Mutating a nanobody against a DUF503 domain-containing protein

A histidine on one of the target's helices is the landmark of this site, with a ring that offers both a flat face for packing and nitrogens for hydrogen bonding. Nearby are an acidic loop and a stretch of strand bearing glutamine and valine. The target is a DUF503 domain-containing protein from Thermoleophilia, possibly a single domain of it, and the binder is a nanobody (VHH). All structures and binding outcomes here are computed, with no experimental measurement behind them.

Target sequence: MGCGHVGILTVDLHLPVGSSLKAKRKELLRVKSALTRRFACAVAEVDHHELWQRARLTLALVSRTAGESDQRLAEVSRWLHGDEAFQVVGEASEIVAVQAGDA

Starting nanobody: QVQLQESGGGLVQPGGSLRLSCAASGRIYSIYKSSWFRQAPGKEREFVATASRKEGKTFYADSVQGRFTVSRDNAKNTVYLQMNSLKPEDTAVYYCAIVDLLPSGAVRWYWGQGTQVTVSS

Computed backbone of the complex, before any changes:
């Protein structure tokens, strides 16, 4: 019996000098929308809400295989690193598979 | 296995300058970004500067903008941080980080062990 493989990626973002809370909100909305629509990810802002130059996002996606989840996380990470509105200054990932209790 | 070696730290007076170096050894496929972080006693590690491979773009934390300059020498796999107009608040252990872009399209972070910078009169 197969199970789903959940890919989890947490990223720390830093916005450039001259940013504002309004600018941060705009960029985070754009990024969260893209993660949902383009990459089929669930996403939340999980830290640094009060800091206008910092944000931490956690996203998750699910695939049939660990390899597929790993590849999709790599595509998301590369897309984030390529963005010009912010810098990815930290990231951590994990792939989790949970068997439905069939034992 | 990639190893990063920082050097150039030390004790300096306020208003002085230091140049940090970070040399990478081992298999690196394509340096995507090179970054500096720092951690003062009792505080969280914080972002300082990034030199992106793309178009020579650089990125700085607010606290160091205009005083620090990050650069890289791709032929030597070495990253530099020129620190000018140093202040006591810059006292910290400085860490080099390199983001390598693997052939698979994935990125991998490598971290150095840190070098101490102390700004004190």
């Amino acid at each position: 019996m197969g199970c789903g493989h959940v890919g989890i990626l947490t990223v720390d973002l830093h916005l450039p000098v001259g940013s504002s809370l309004k600018a941060k909100r705009k960029e985070l909305l754009r990024v969260k929308s893209a993660l949902t629509r383009r990459f089929a990810c669930a996403v939340a802002e999980v830290d640094h809400h009060e800091l206008w130059q910092r944000a931490r996002l956690t996203l998750a996606l699910v695939s049939r295989t660990a390899g597929e989840s790993d590849q999709r996380l790599a595509e998301v990470s590369r897309w984030l690193h390529g963005d010009e509105a912010f810098q990815v200054v930290g990231e951590a990932s994990e792939i989790v598979a949970v068997q439905a209790g069939d034992a | 296995q990639v190893q990063l070696q920082e050097s150039g730290g030390g004790l300096v007076q306020p208003g002085g300058s230091l140049r940090l170096s970070c040399a990478a050894s081992g298999r690196i496929y394509s340096i995507y970004k090179s970054s500096w972080f720092r951690q003062a006693p009792g505080k969280e590690r914080e972002f300082v500067a990034t030199a992106s491979r793309k178009e020579g773009k650089t990125f700085y934390a607010d606290s160091v903008q205009g005083r620090f300059t990050v650069s890289r020498d791709n032929a030597k796999n070495t990253v530099y941080l020129q620190m000018n107009s140093l202040k006591p608040e810059d006292t910290a252990v400085y860490y080099c980080a390199i983001v390598d872009l693997l052939p698979s399209g994935a990125v991998r972070w490598y971290w150095g062990q840190g070098t101490q910078v102390t700004v004190s009169s």

Numbering runs sequentially along each chain, not by an antibody scheme. The histidine is target H81, and in the starting model binder Y32 and K33 of CDR1 and V99, V107 and W109 of CDR3 gather around it. CDR2 faces target Q87 and E84, while framework F37 and F47 rest on target V89. Every mutation is in the binder and is made on the current lead, which at first is the starting nanobody.

The binder with Y32→S + K57→H is predicted to be comparable to the current lead. Swapping the CDR1 tyrosine for a small serine leaves only a glancing contact with target H81. In CDR2, the new histidine packs against target E84, which the lysine only grazed. Binder K33, K54 and V107 also pick up packing on target Q87, E84 and S77, respectively. These gains may offset the lost ring, but with no net benefit the mutant is set aside.

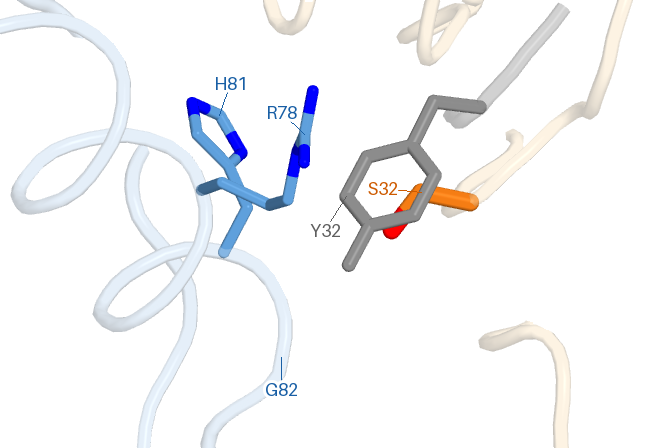
Y32→S near target R78, H81 and G82, with the old side chain in gray, the new one in orange and target residues in blue. Dashes in these pictures mark polar contacts in a single prediction; the text goes by what most predictions agree on, which may be fewer bonds.

The Y32→L + V99→L mutant is predicted to bind less strongly. Both original residues pack on target H81, one from CDR1 and one from CDR3, and the mutant cannot be placed on the target with confidence. Leucine keeps both positions hydrophobic, so shape may be the problem, though neither mutation can be singled out.

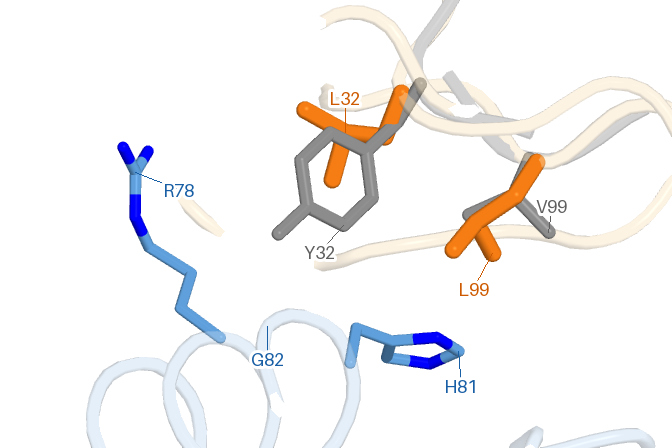
Y32→L + V99→L beside target R78, H81 and G82.

The Y32→F + T50→N mutant is dropped, as it is expected to bind the target worse. Phenylalanine keeps the ring that lay against target H81, while asparagine replaces the CDR2 threonine that packed on target Q87 with a more polar group. No reliable pose emerges. Losing only a hydroxyl at 32 looks the milder change, which casts some suspicion on position 50 without settling the matter.

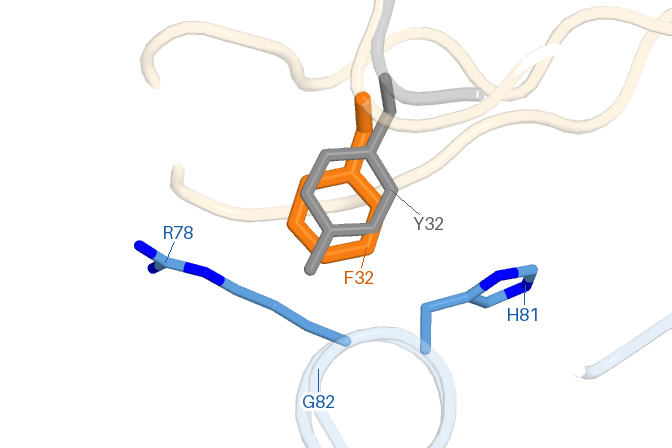
Y32→F with target R78, H81 and G82.

With V107→L on the binder, predicted affinity increases relative to the current lead. The CDR3 valine packed on target H81, and the leucine keeps that contact while also reaching target R78, about a turn away along the helix. Arginine has a hydrocarbon stem beneath its charged tip, and the longer leucine plausibly fills the space between that side chain and the histidine ring. This mutant becomes the current lead.

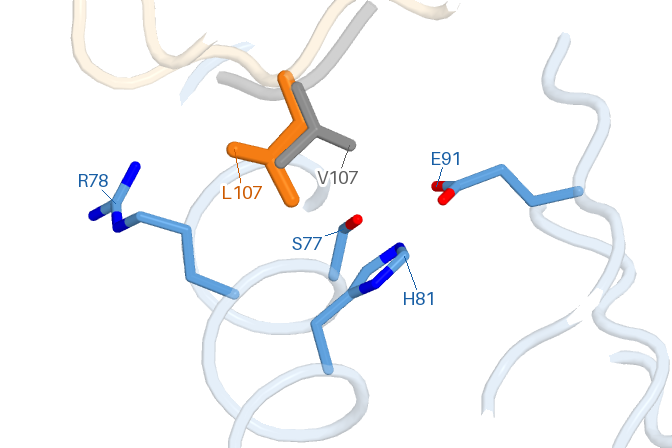
V107→L among target S77, R78, H81 and E91.

Y32→I is expected to make the binder neither tighter nor looser. The tyrosine's packing on target H81 goes, and the isoleucine finds no lasting contact of its own, while framework D62 gains packing on target V17. As the serine mutant hinted, an aromatic ring at 32 seems dispensable. The current lead keeps its tyrosine.

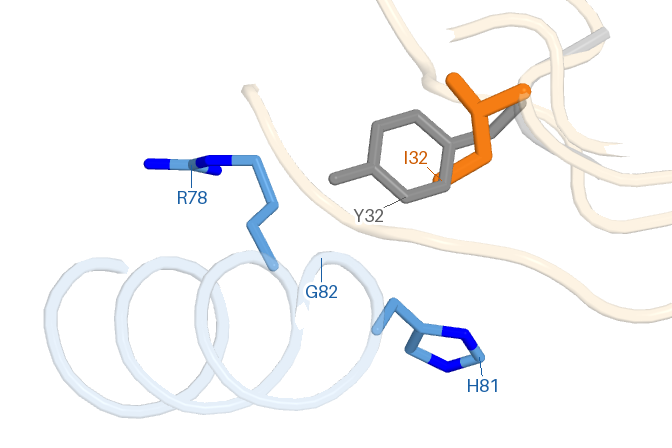
Y32→I next to target R78, H81 and G82.

The binder with F59→L + S104→G is predicted to be far weaker than the current lead. F59 in CDR2 packed on target E84 and Q87, whereas S104 in CDR3 had no persistent contact. The mutant's binding position is too uncertain to read. Leucine may cover the target less well than a flat ring, or glycine may loosen CDR3, and the pair cannot distinguish these explanations.

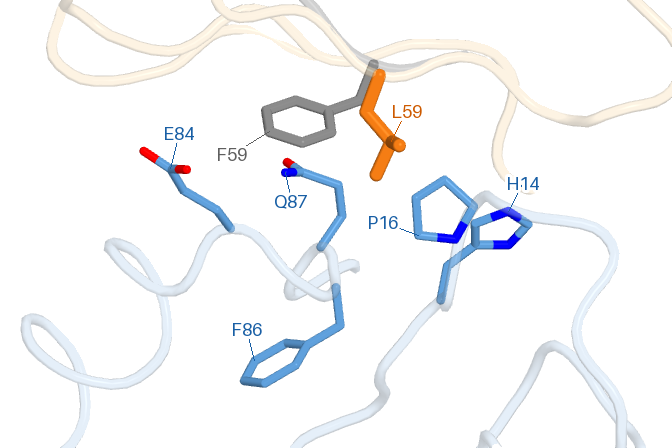
F59→L, laid onto the earlier design's pose, with target H14, P16, E84, F86 and Q87.

The G105→E + A106→M mutant is computed to bind much less strongly. At the CDR3 tip, G105 made a backbone hydrogen bond to target R78, and A106 brushed target A74 and R78. A glutamate near an arginine looks attractive on charge alone, yet no dependable complex is modelled. Two long side chains may crowd the helix, or the loop may need a backbone shape that glycine adopts most easily.

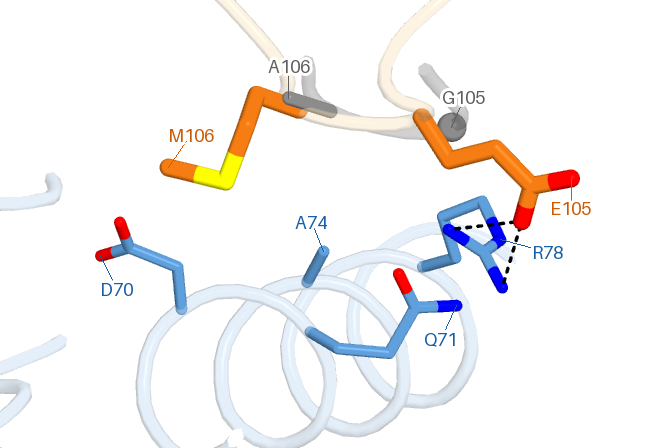
G105→E + A106→M facing target D70, Q71, A74 and R78.

The V99→L + S104→T mutant is dropped, with much worse predicted binding. In the current lead, V99 only skims target H81 and S104 has no steady partner, so the contacts explain little, and the mutant yields no trustworthy pose. Both mutants carrying L99 have lost ground, as have both that alter S104. Either position may help shape CDR3, but neither has been changed alone.

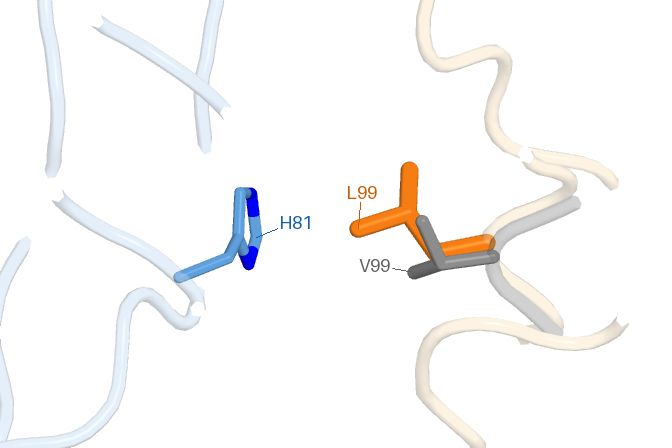
V99→L near target H81.

With T50→H + W109→I on the binder, computed affinity falls steeply. T50 packed on and hydrogen bonded to target Q87. W109 in CDR3 lay across target H81, V88, V89, G90 and E91, and also hydrogen bonded to E91. The mutant has no convincing placement. Isoleucine offers neither the breadth of the indole ring nor its hydrogen bond donor, a plausible cause, although the bulkier histidine at 50 could contribute too.

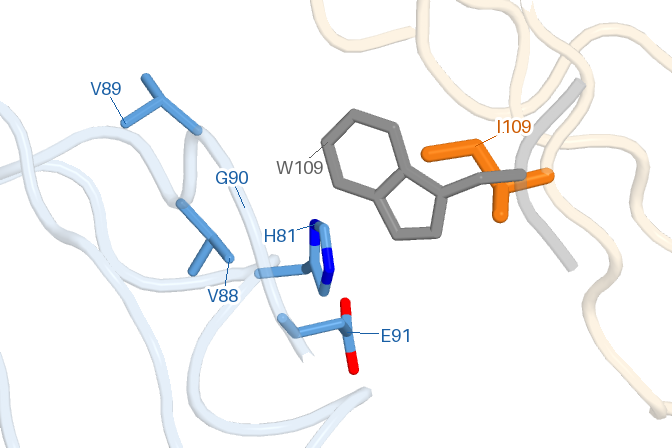
W109→I, superposed on the earlier design's pose, with target H81, V88, V89, G90 and E91.

Y32→I + D100→S is predicted to make the nanobody a tighter binder. This time the isoleucine packs on target H81, as the tyrosine did. Position 100 in CDR3 makes no steady target contact as either aspartate or serine. Since Y32→I alone made no difference on this same lead, the gain points to D100→S, by itself or in concert with I32. The effect is presumably indirect, perhaps through loop shape or the removal of a negative charge near a site with several acidic residues. Both mutations enter the current lead.

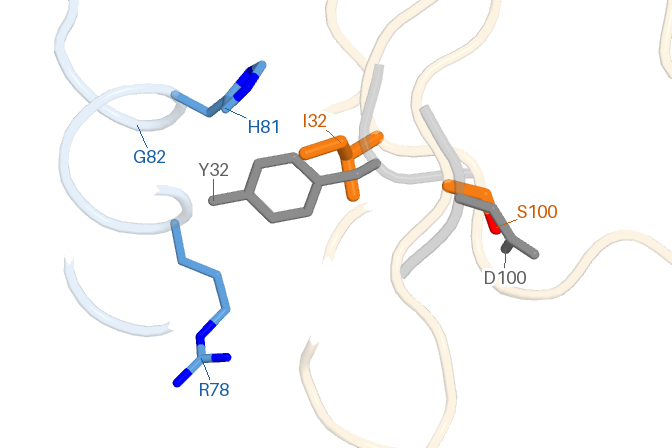
Y32→I + D100→S with target R78, H81 and G82.

The binder with K33→R is predicted to be much weaker than the current lead. The CDR1 lysine packed on target H81 and hydrogen bonded to its backbone and to target Q87. Arginine keeps all of this and adds packing on Q87, while farther off binder D62 loses its hydrogen bond to target Q53. The larger head group may shift how the nanobody sits, but the contacts do not account for so large a drop.

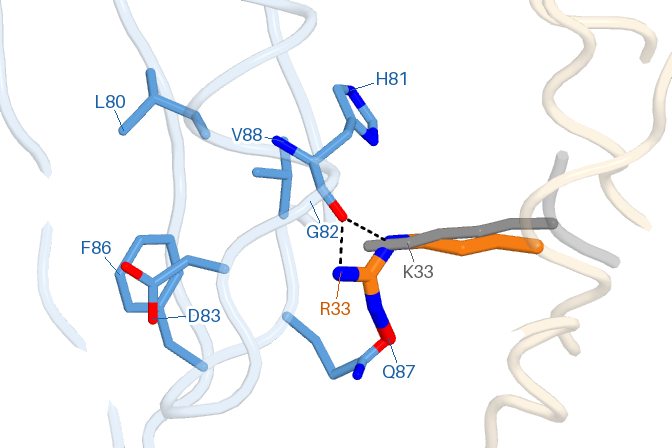
K33→R among target L80, H81, G82, D83, F86, Q87 and V88.

The R108→K mutant is expected to bind about as strongly as the current lead. Neither side chain holds a contact with the target from this CDR3 position, and the positive charge is preserved, which fits the unchanged prediction. R108 stays.

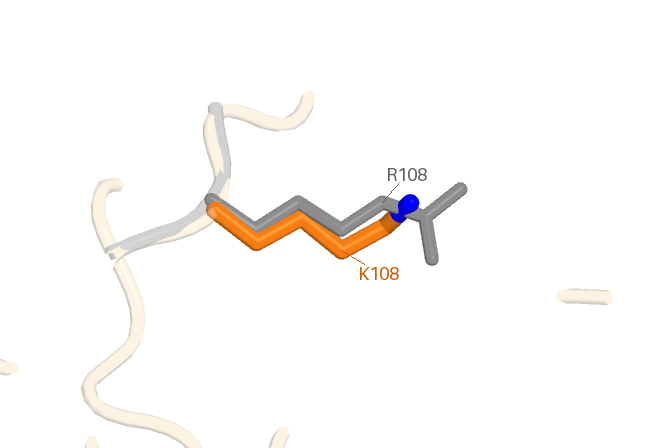
R108→K, with no target residue close enough to be drawn.

The K33→T + S52→R mutant is a keeper, predicted to bind the target better. Threonine gives up the lysine's bonds and only grazes target Q87. In CDR2, where the serine had no stable contact, arginine now hydrogen bonds to the backbone of target H81, D83 and F86, and to Q87. Its spread of donors suits backbone carbonyls where the helix gives way to a loop. R52 appears to take over the role of K33, and the shorter threonine may make room, though neither mutation is tested alone.

The surroundings adjust as well. Binder K57 gains a hydrogen bond to the backbone of target E84, and Y60 a backbone hydrogen bond to target H14. D62 trades its earlier bond to target Q53 for a backbone one, and W109 loses its packing on target V88. Both mutations are carried into the current lead.

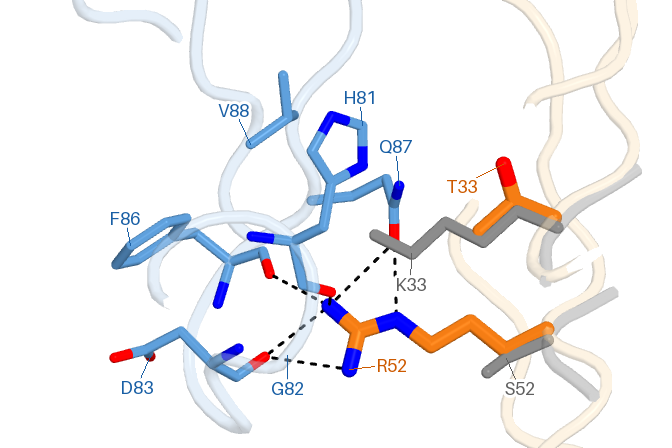
S52→R + K33→T with target H81, G82, D83, F86, Q87 and V88.

With E55→G + R108→K on the binder, predicted affinity matches the current lead. E55 in CDR2 sat close to the like charge of target E84, and glycine removes that pairing without making a contact. Position 108 again stays clear of the target. The repulsion may be mild, or glycine's flexibility may cancel the relief. Neither mutation is kept.

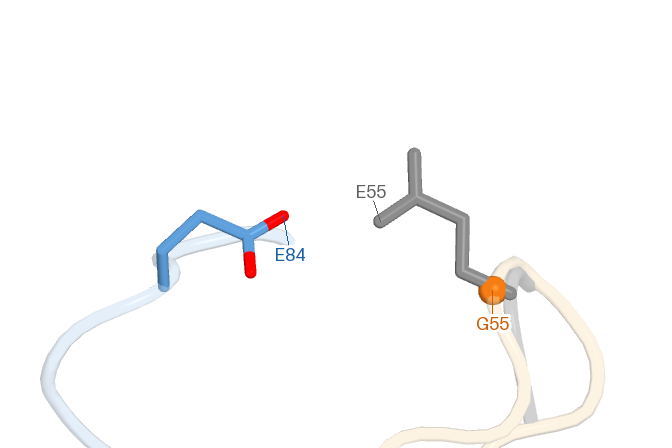
E55→G opposite target E84.

S30→G + E55→G is computed to leave the binder no tighter and no looser. Position 30 in CDR1 has no regular target contact before or after, and G55 once more removes the charge near target E84. A second neutral result with a different partner suggests that this charge costs little. The current lead is unchanged.

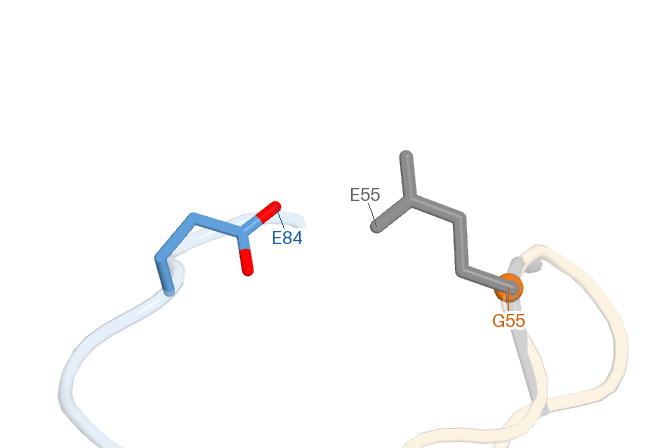
E55→G and the nearby target E84.

The binder with L107→V + W109→F is predicted to be far weaker than the current lead. L107 packed on target R78 and H81, while W109 spanned target H81, V89, G90 and E91 and hydrogen bonded to E91. The mutant does not settle into a credible pose. Valine undoes an earlier gain, and phenylalanine, though aromatic, is smaller than tryptophan and cannot donate that bond. Both probably contribute, in unknown shares.

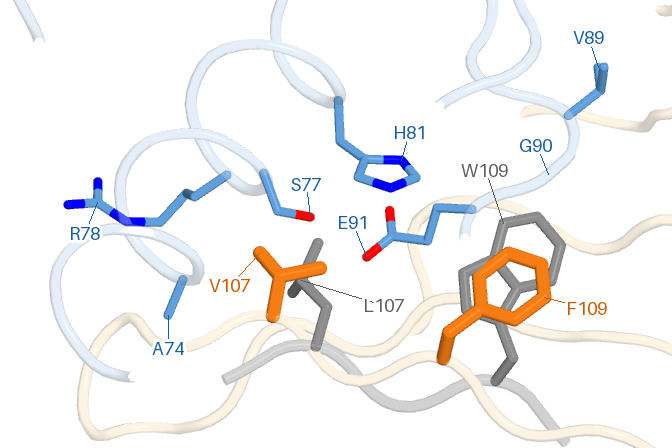
W109→F + L107→V with target A74, S77, R78, H81, V89, G90 and E91.

The T50→Y mutant is predicted to bind far less strongly. Tyrosine keeps the threonine's packing on target Q87 and extends to V89, and binder F59 gains target P16. However, F59 loses target F86, and the hydrogen bonds from K57 to the backbone of target E84 and from Y60 to target H14 disappear. The big ring seems to wedge its neighbours out of position. This single mutation supports a preference for a small residue at 50, consistent with the paired asparagine and histidine mutants.

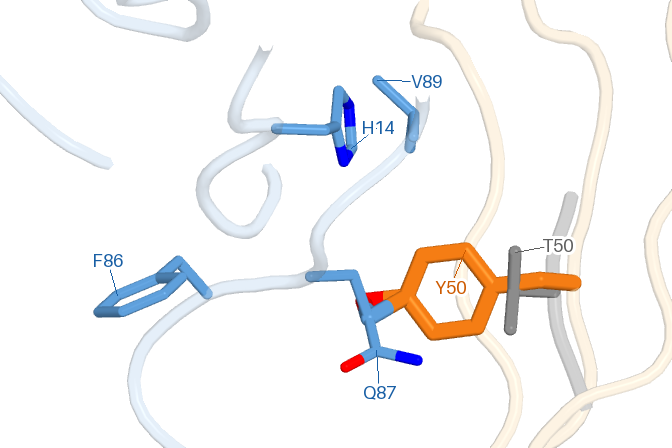
T50→Y against target H14, F86, Q87 and V89.

The I32→D + G105→E mutant is dropped, being expected to bind much worse. Acidic side chains replace the isoleucine that packed on target H81 and the glycine whose backbone bonded to target R78, and no pose can be assigned with confidence. Both mutants containing E105 fare very poorly, which makes it a suspect, but placing a charge at the packing position 32 could also be costly.

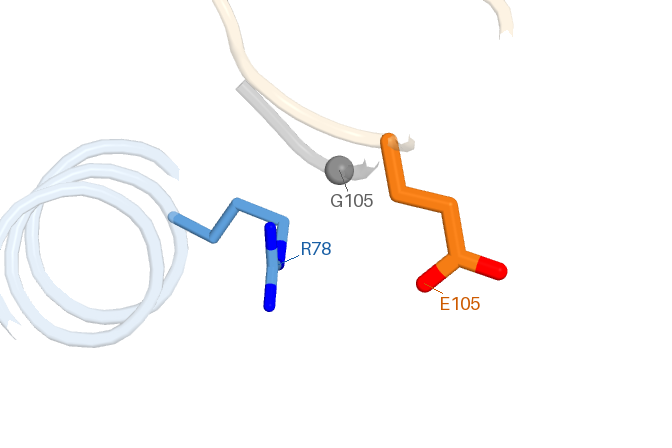
G105→E beside target R78.

The best design overall is the K33→T + S52→R mutant, which also carries V107→L, Y32→I and D100→S. It is predicted to bind far better than the starting nanobody, with moderate confidence in the modelled interface.

Final nanobody: QVQLQESGGGLVQPGGSLRLSCAASGRIYSIITSSWFRQAPGKEREFVATARRKEGKTFYADSVQGRFTVSRDNAKNTVYLQMNSLKPEDTAVYYCAIVSLLPSGALRWYWGQGTQVTVSS

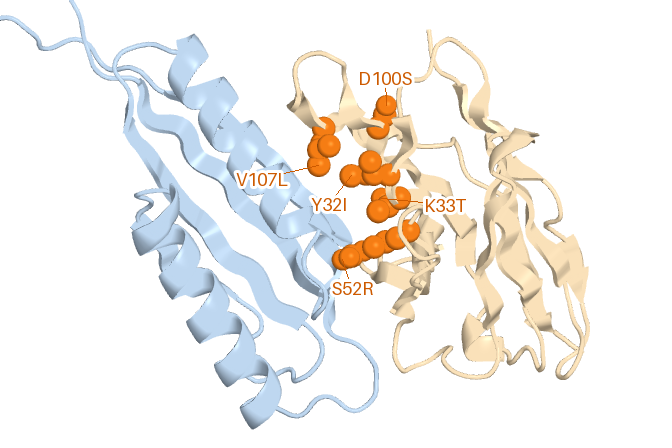
The whole final complex, with the target in pale blue, the binder in pale orange and side chains that differ from the start as orange spheres.

The predictions favor hydrophobic packing around target H81, supplied by binder I32, V99, L107 and W109. Leucine at 107 has the length to reach target R78, and tryptophan at 109 links the helix to the strand while hydrogen bonding to target E91. Position 32 needs no ring. For the backbone around target H81, D83 and F86, and for Q87, they favor arginine at 52 paired with threonine at 33. The best design also keeps a small T50 and an aromatic F59 on target Q87, K57 in a salt bridge with target E84, and framework F37 and F47 on target V89. In CDR3 it has serine rather than aspartate at 100, and glycine at 105 for the backbone bond to target R78.

The clearest things to avoid, by these predictions, are tyrosine at 50 and a simple swap of K33 for arginine, both of which lose heavily despite adding local packing. On the weaker evidence of paired mutations, the models also disfavor shrinking W109 or F59, putting leucine at 99 or an acid at 32, and altering the CDR3 tip from 104 to 106. The changes tried at 30, 55 and 108 make little predicted difference.